# A nanobody interface with a Pseudoxanthomonas CBS domain protein

The target was a CBS domain protein from Pseudoxanthomonas.

Target sequence: MKVRDVMNPDACVVSLDDTAQQAATLMAENDIASLPVVDEGQLAGVVSDRDIALNVVAEGRSASTSVRDVMTSRAIYCIDDEDVDDVLSRMARLASNRLPVVDHGGKLVGILIRR

Starting nanobody, numbered sequentially along the chain: QVQLVETGGGLVQPGGSLRLSCTASGFTVSNYWMTWYRQAPGKQRELVAVISPSGDRTNYTDSVRGRFTISRDNTKNMVYLQMNSLKPEDTAVYYCNVLGDDSWGQGTQVTVSS

Computed backbone of the complex, before any changes:
């Protein structure tokens, strides 16, 4: 069983040039704590509500601050043809409930959710 | 209390059929990918089948594809596994779970023997 067999292919995402406000709005509307950040479909990073709280609000920066300037660029991710049980075990060790899924070219193709 | 209870196992001959049921209590399955796993004696637990929250996507391990069918009834808070054309290698304890959850029920024993 591969990750692509159980992933959500319709991941909610933001782009590098979206604002912290736009990212936070999507998080609130979808009741999620983090979003993959893409650049022309390629995974560029992950932005979290904690990133916004610490890097925008705590620093006194504008809500119009770019996601590029707020996000974690060293995102943890998986490949869509990895074995699902191996990836779920890795997510448990990382205490992560949501993991971006890319193809072998680095294009974001979905998100794996564990609960 | 959150529980998943597996039923419907038994002894069958090769080529026979069984229908397993998974009854959830203490939570609603409708928001989750649901799974069937199995564990044969001396082997690690393996993922057998998965079903999406709405039931519109299903998938299977290669050894059961075309013989097993996972389904769900969200109004009854239940998940099912229809097992047809059973083989001796299908002998295992079968477990129902939420995708990615580490808590396991007692399972239900399926034995396929001539």

All structures and binding outcomes here were predicted, and no measured affinities support them.

## CDR3 and CDR2 at the target's N-terminal segment

With L99Y in place, the mutant was predicted to bind far less well than the reference, the best design so far and at this stage the starting nanobody. Leu99, in the binder's CDR3, had rested against the target's helical residues Val6 and Leu88. The tyrosine mutant could not be placed reliably on the target, so its contacts were unknown. A rigid ring with a polar hydroxyl was plausibly a poor fit between these aliphatic side chains.

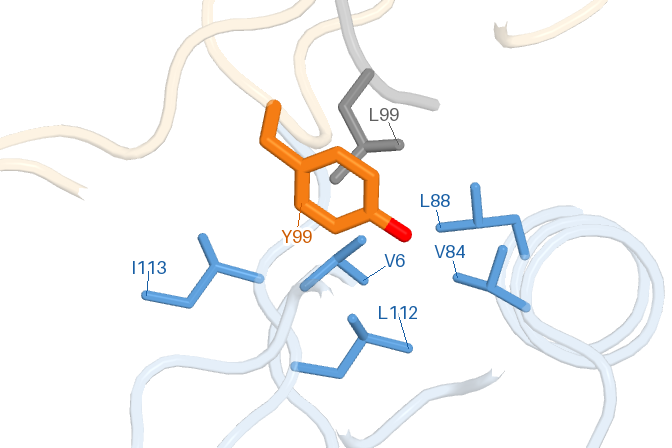
L99Y near target Val6, Val84, Leu88, Leu112 and Ile113, with the old side chain gray, the new one orange and target residues blue. Each close-up shows one of several predicted models, with close polar atoms joined by dashes; the text follows the consensus of the predictions, so the two can differ.

Within the binder, the paired changes N59T and D101Y sharply decreased the computed affinity. Asn59 in CDR2 had lain against target Met1 and Asp5 and hydrogen-bonded to the latter, whereas Asp101 in CDR3 only grazed target Arg115. No dependable binding mode emerged. The shorter threonine may have failed to reach Asp5, but the tyrosine could also have been responsible.

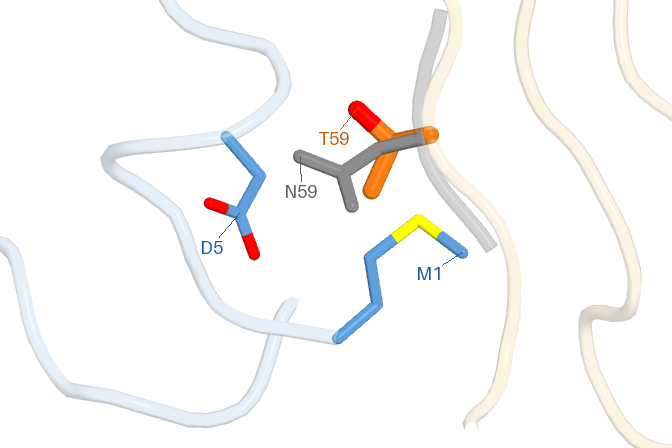
N59T beside target Met1 and Asp5.

The notable point about L99D was that it greatly weakened the predicted interaction. The leucine's contact with target Val6 and Leu88 gave way to an uncertain placement of the whole binder. Burying a carboxylate among hydrocarbons costs it its hydration, which probably made aspartate unsuitable here.

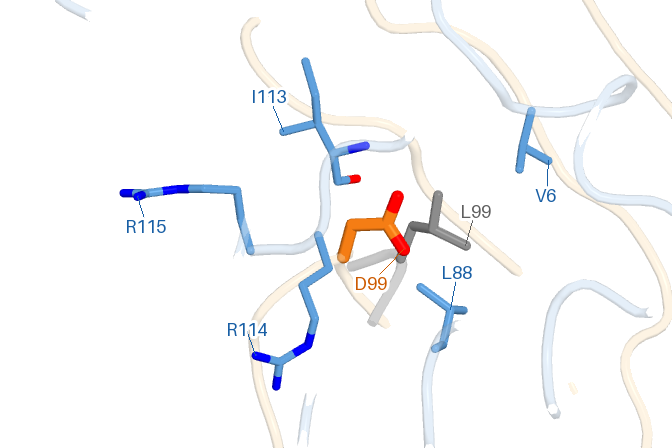
L99D laid onto the earlier design's pose, near target Val6, Leu88, Ile113, Arg114 and Arg115.

## CDR1 and the surroundings of target Val6

Once F27L was introduced, the reference was outperformed as a predicted binder. Neither phenylalanine nor leucine at this CDR1 position touched the target consistently, so the contacts did not explain the gain. An effect on the loop's shape was one possibility. The change was carried forward into the new reference.

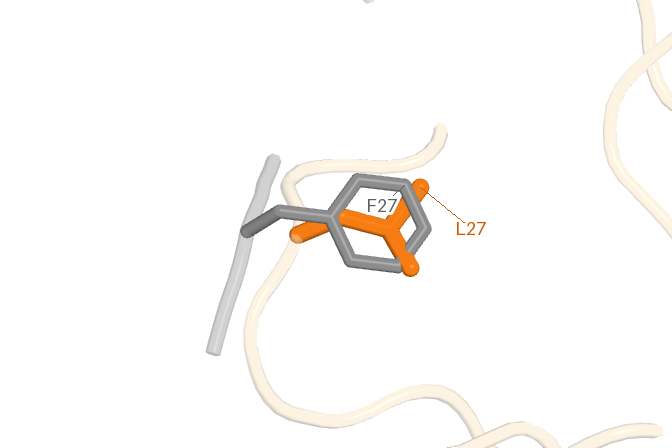
F27L, with no target residue close enough to be drawn.

The changes L99V and D101Q together lowered the modelled affinity by a wide margin. Leu99 had bridged target Val6 and Leu88, while Asp101 had no persistent contact in this reference. The mutant's position on the target was unresolved. Valine, a carbon smaller than leucine, may have left the hydrophobic site underfilled, although its effect could not be separated from the loss of charge at 101.

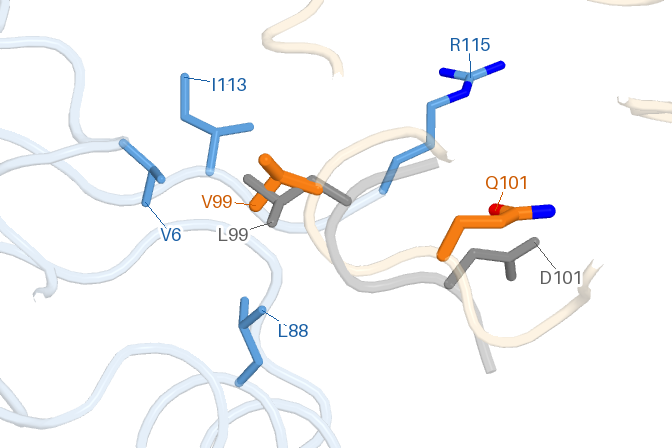
L99V and D101Q near target Val6, Leu88, Ile113 and Arg115.

The main effect of T28S with V29I was to strengthen the predicted interaction. Both CDR1 positions lacked stable contact with the target before and after. Removing a methyl group at one and adding a carbon at the next may have resettled the loop, and Leu27 did lie against target Arg115 in the resulting model. Neither change could be credited alone, and both entered the reference.

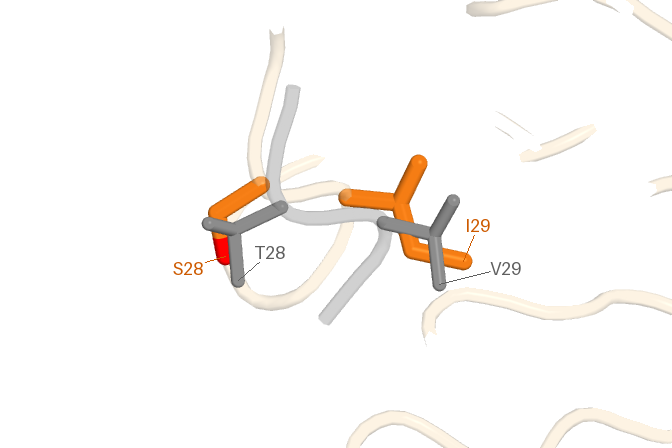
T28S and V29I, with no target residue near enough to be shown.

Against the V50L mutant, the reference remained much the better predicted binder. Val50 in CDR2 had been in nonpolar contact with target Met1 and Val6, and no trustworthy arrangement was found with leucine. Since leucine is also hydrophobic, the loss suggested a site that needed the compact shape of valine.

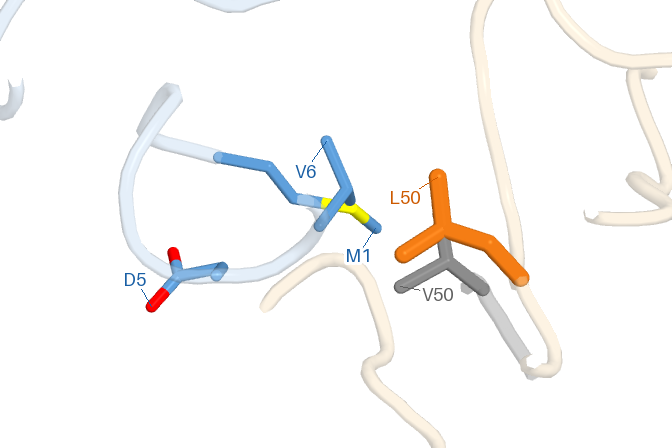
V50L beside target Met1, Asp5 and Val6.

Within CDR1, the combination of L27W and W33F greatly decreased the expected affinity. Where Leu27 had pressed against target Arg115, the bulky tryptophan only brushed it. Phe33 still met target Val6, as Trp33 had, though with a smaller ring. Either a poorer fit at 27 or reduced coverage at 33 could have accounted for the loss.

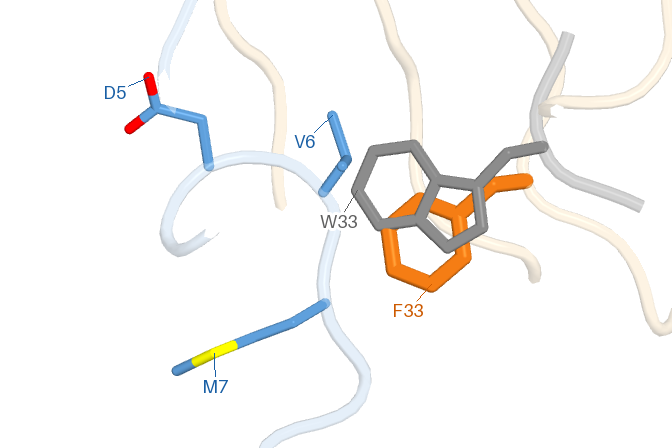
W33F beside target Asp5, Val6 and Met7.

What distinguished L99I was that it left the predicted interaction about as strong as before. Isoleucine preserved the contacts with target Val6 and Leu88, and its backbone formed a hydrogen bond with that of target Arg115, to no evident net benefit. The site thus appeared to accept either branching pattern in an aliphatic side chain of this size. The reference retained Leu99.

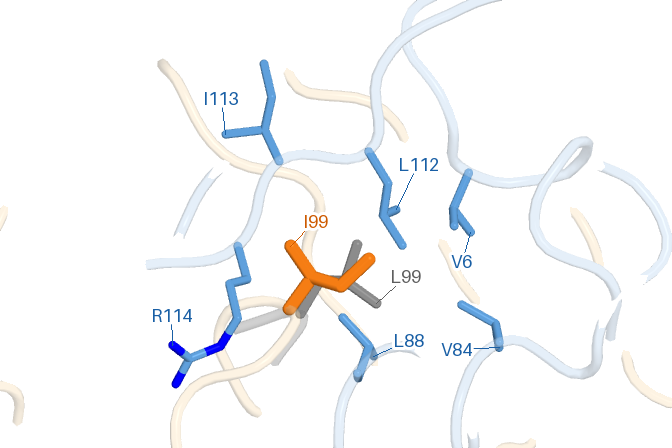
L99I among target Val6, Val84, Leu88, Leu112, Ile113 and Arg114.

## The CDR2 edge and the target's C-terminal arginines

When R57G was made, the reference stayed the better binder in the prediction. Arg57 in CDR2 had hydrogen-bonded to the backbone of target Arg4 and Met7, whereas glycine made no lasting contact. Arginine's long side chain can deliver hydrogen-bond donors to exposed carbonyls, and losing that reach was the likely cost.

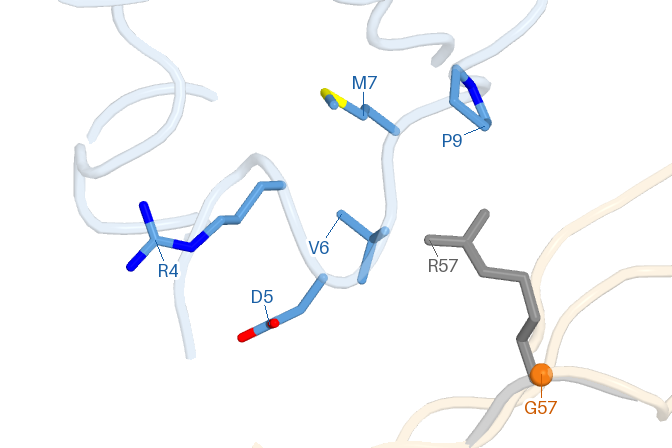
R57G near target Arg4, Asp5, Val6, Met7 and Pro9.

Restoring the original CDR1 residue through L27F decreased the computed affinity. The leucine's close contact with target Arg115 dwindled to a marginal one, as it had with tryptophan. This agreed with the earlier gain from F27L and suggested that a smaller aliphatic side chain suited the loop better than a ring.

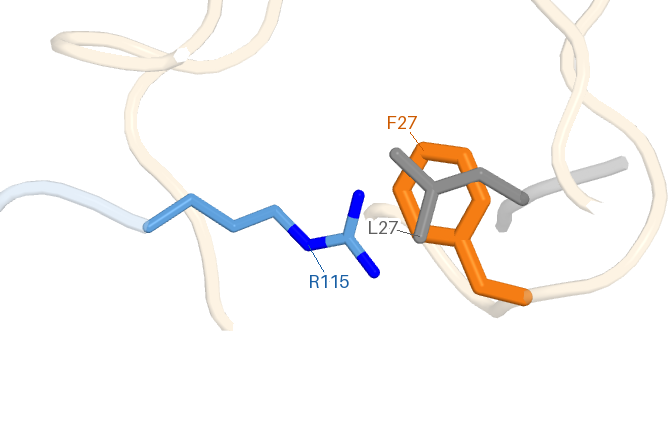
L27F beside target Arg115.

The significance of Y32W was that it strengthened the modelled interaction. Both tyrosine and tryptophan at this CDR1 position lay against target Arg115, but the indole presumably offered the arginine a broader surface for packing and cation–π attraction. In this model the neighbouring Trp33 also hydrogen-bonded to the backbone of target Val6. The mutant became the reference.

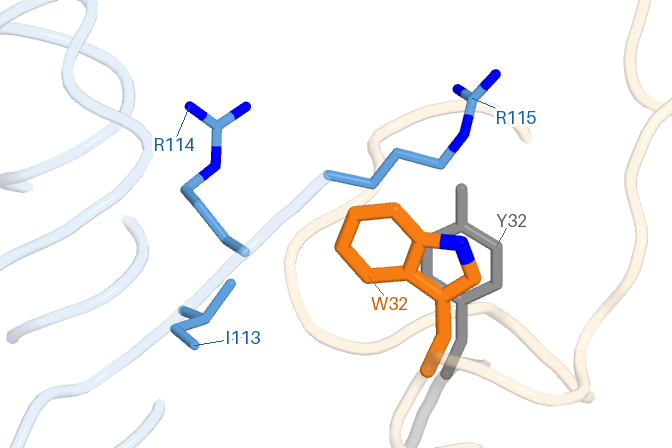
Y32W near target Ile113, Arg114 and Arg115.

With W32D and W33L combined, the mutant fell short of the reference as a predicted binder. Asp32 exchanged aromatic packing for a salt bridge with target Arg115. Leu33 lost the hydrogen bond to target Val6 and only skimmed Val6 and Ile113. Elsewhere, the backbone of binder Ser28 gained a hydrogen bond to Arg115, but Leu27 parted from that residue, Val50 from target Met1, and Arg57 from the backbone of target Arg4. The new polar contacts apparently did not compensate, though the blame could not be divided between the changes.

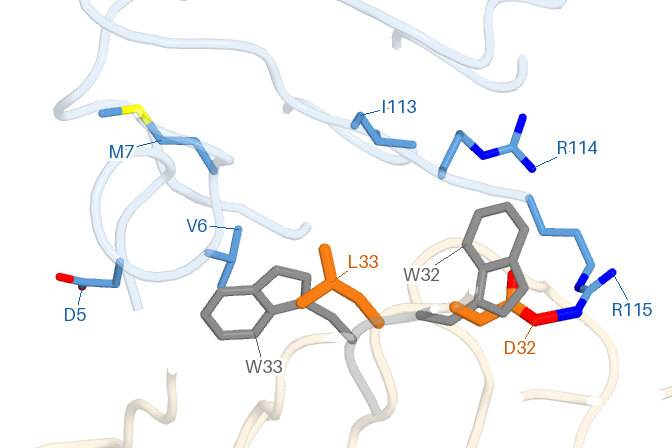
W33L and W32D near target Asp5, Val6, Met7, Ile113, Arg114 and Arg115.

## The CDR3 backbone and the nonpolar contacts

In CDR3, the G100P change severely decreased the predicted affinity. The backbone of Gly100 had hydrogen-bonded to target Arg114, and the proline mutant had no well-defined placement. Proline restricts the backbone, adds bulk and lacks an amide hydrogen, any of which could have disrupted this close approach.

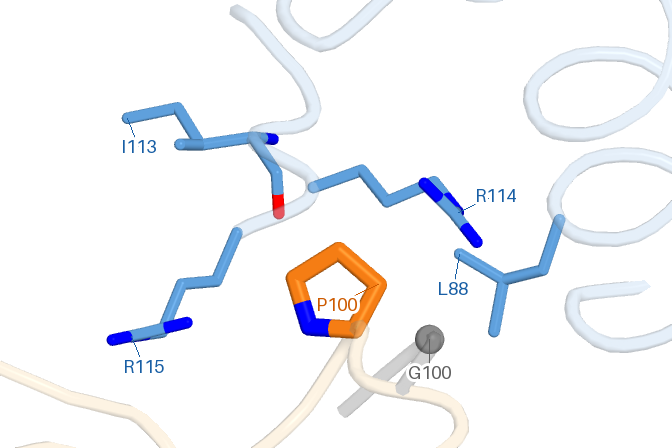
G100P near target Leu88, Ile113, Arg114 and Arg115.

The central finding for R57K with G100L was a much weaker computed interaction. Arg57 had bonded to the target backbone at Arg4 and Met7, and Gly100 to target Arg114, but the mutant's contacts could not be established. Lysine kept the charge without arginine's broad array of donors, while leucine added bulk where there had been no side chain. Their effects were not separable.

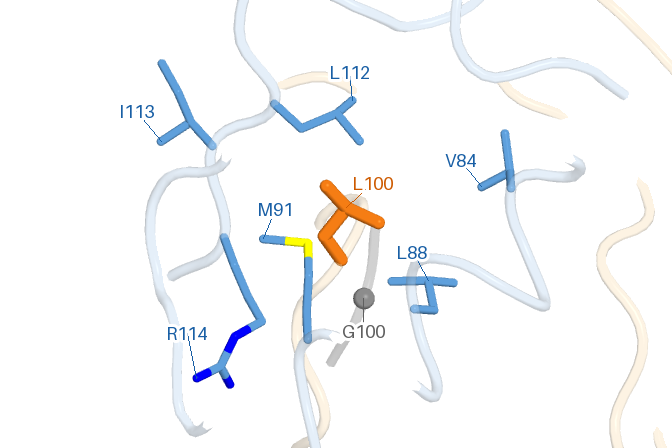
G100L near target Val84, Leu88, Met91, Leu112, Ile113 and Arg114.

With G100I alone, the reference was again by far the better predicted binder. No credible binding mode replaced the one in which Gly100 bonded to target Arg114. Isoleucine retains the amide hydrogen that proline lacks, so the common explanation was more probably a need for glycine's small size or backbone freedom.

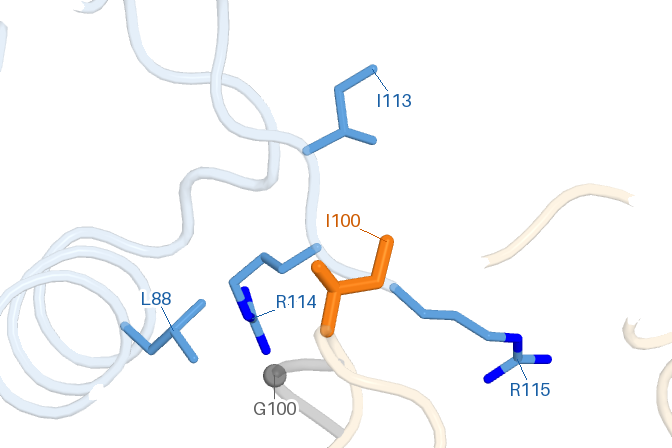
G100I laid onto the earlier design's pose, near target Leu88, Ile113, Arg114 and Arg115.

Within CDR2, the V50E change caused a large fall in expected affinity. Valine had fitted against target Met1 and Val6, whereas the glutamate mutant could not be positioned with confidence. Like leucine, glutamate may have been too long, and it also brought a negative charge to a nonpolar contact near target Asp5.

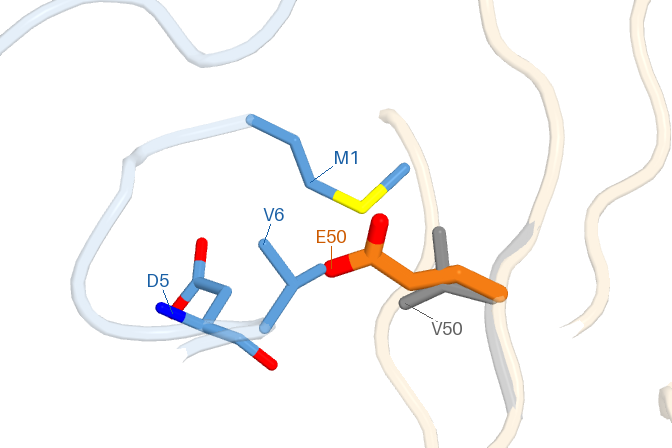
V50E laid onto the earlier design's pose, beside target Met1, Asp5 and Val6.

The chief consequence of W33G was a greatly weakened predicted interaction. Trp33 had covered target Val6 and bonded to its backbone, while glycine scarcely reached it. Binder Trp32 gained contact with target Ile113 and Arg114, and Ser52 formed a main-chain hydrogen bond with target Asp5. However, Leu27 left target Arg115, and the framework residue Tyr37 lost both its packing and its hydrogen bond with target Asp85. These dispersed shifts suggested that the indole helped to seat the whole binder.

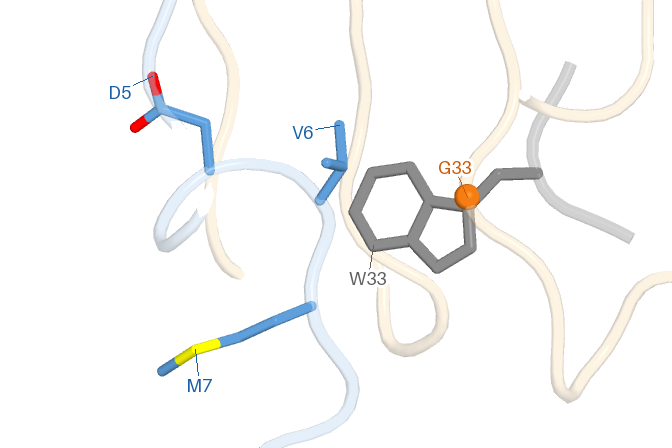
W33G beside target Asp5, Val6 and Met7.

Once L99N was made, the mutant trailed far behind the reference as a predicted binder. The contacts with target Val6 and Leu88 gave way to an indeterminate placement. Asparagine is uncharged and roughly leucine-shaped, so polarity alone seemed sufficient to spoil this site.

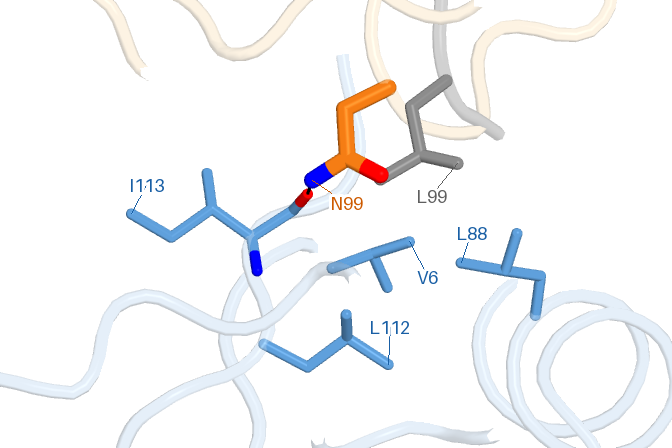
L99N near target Val6, Leu88, Leu112 and Ile113.

## The complex and the target's preferences

The best design carried F27L, T28S, V29I and Y32W, all in CDR1. It was predicted to bind far better than the starting nanobody, with moderate confidence in the modelled interface.

Final sequence: QVQLVETGGGLVQPGGSLRLSCTASGLSISNWWMTWYRQAPGKQRELVAVISPSGDRTNYTDSVRGRFTISRDNTKNMVYLQMNSLKPEDTAVYYCNVLGDDSWGQGTQVTVSS

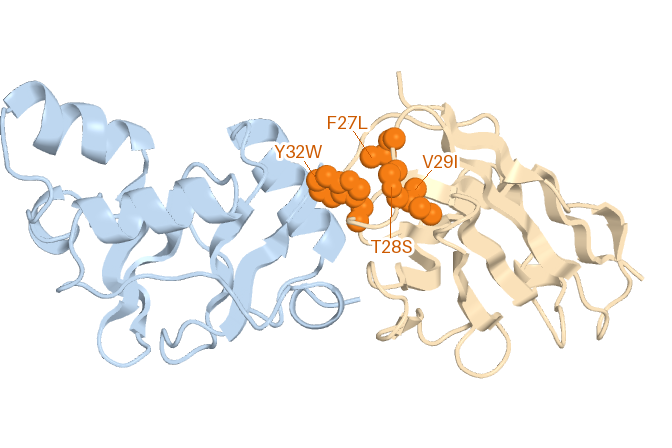
The whole final complex, with the target pale blue, the binder pale orange and the side chains that differ from the start as orange spheres.

The predictions favored a closely fitted nonpolar surface around target Met1, Val6 and Leu88. On the binder, this meant leucine or isoleucine at 99, a compact valine at 50 and tryptophan at 33. Polar, charged or aromatic residues at 99, longer side chains at 50 and removal of the ring at 33 were all disfavored.

At the target's C-terminus, the models favored glycine at binder position 100, with its backbone bonded to Arg114, and every replacement tried there fared badly. Target Arg115 was best served by a broad aromatic residue at 32 and leucine, in preference to a ring, at 27. Val98 also lay against it, and Asp101 formed a salt bridge with it in the best design. Ser28 and Ile29 helped as a pair, apparently indirectly.

Around this core, the predictions favored keeping Arg57 to reach the target backbone at Arg4 and Met7. Binder Asn59 bonded to target Asp5, Tyr37 bonded to Asp85 and Leu47 rested against Met1, although none was tested alone. Above all, the models favored preserving close packing, since new hydrogen bonds or a salt bridge did not make up for its loss.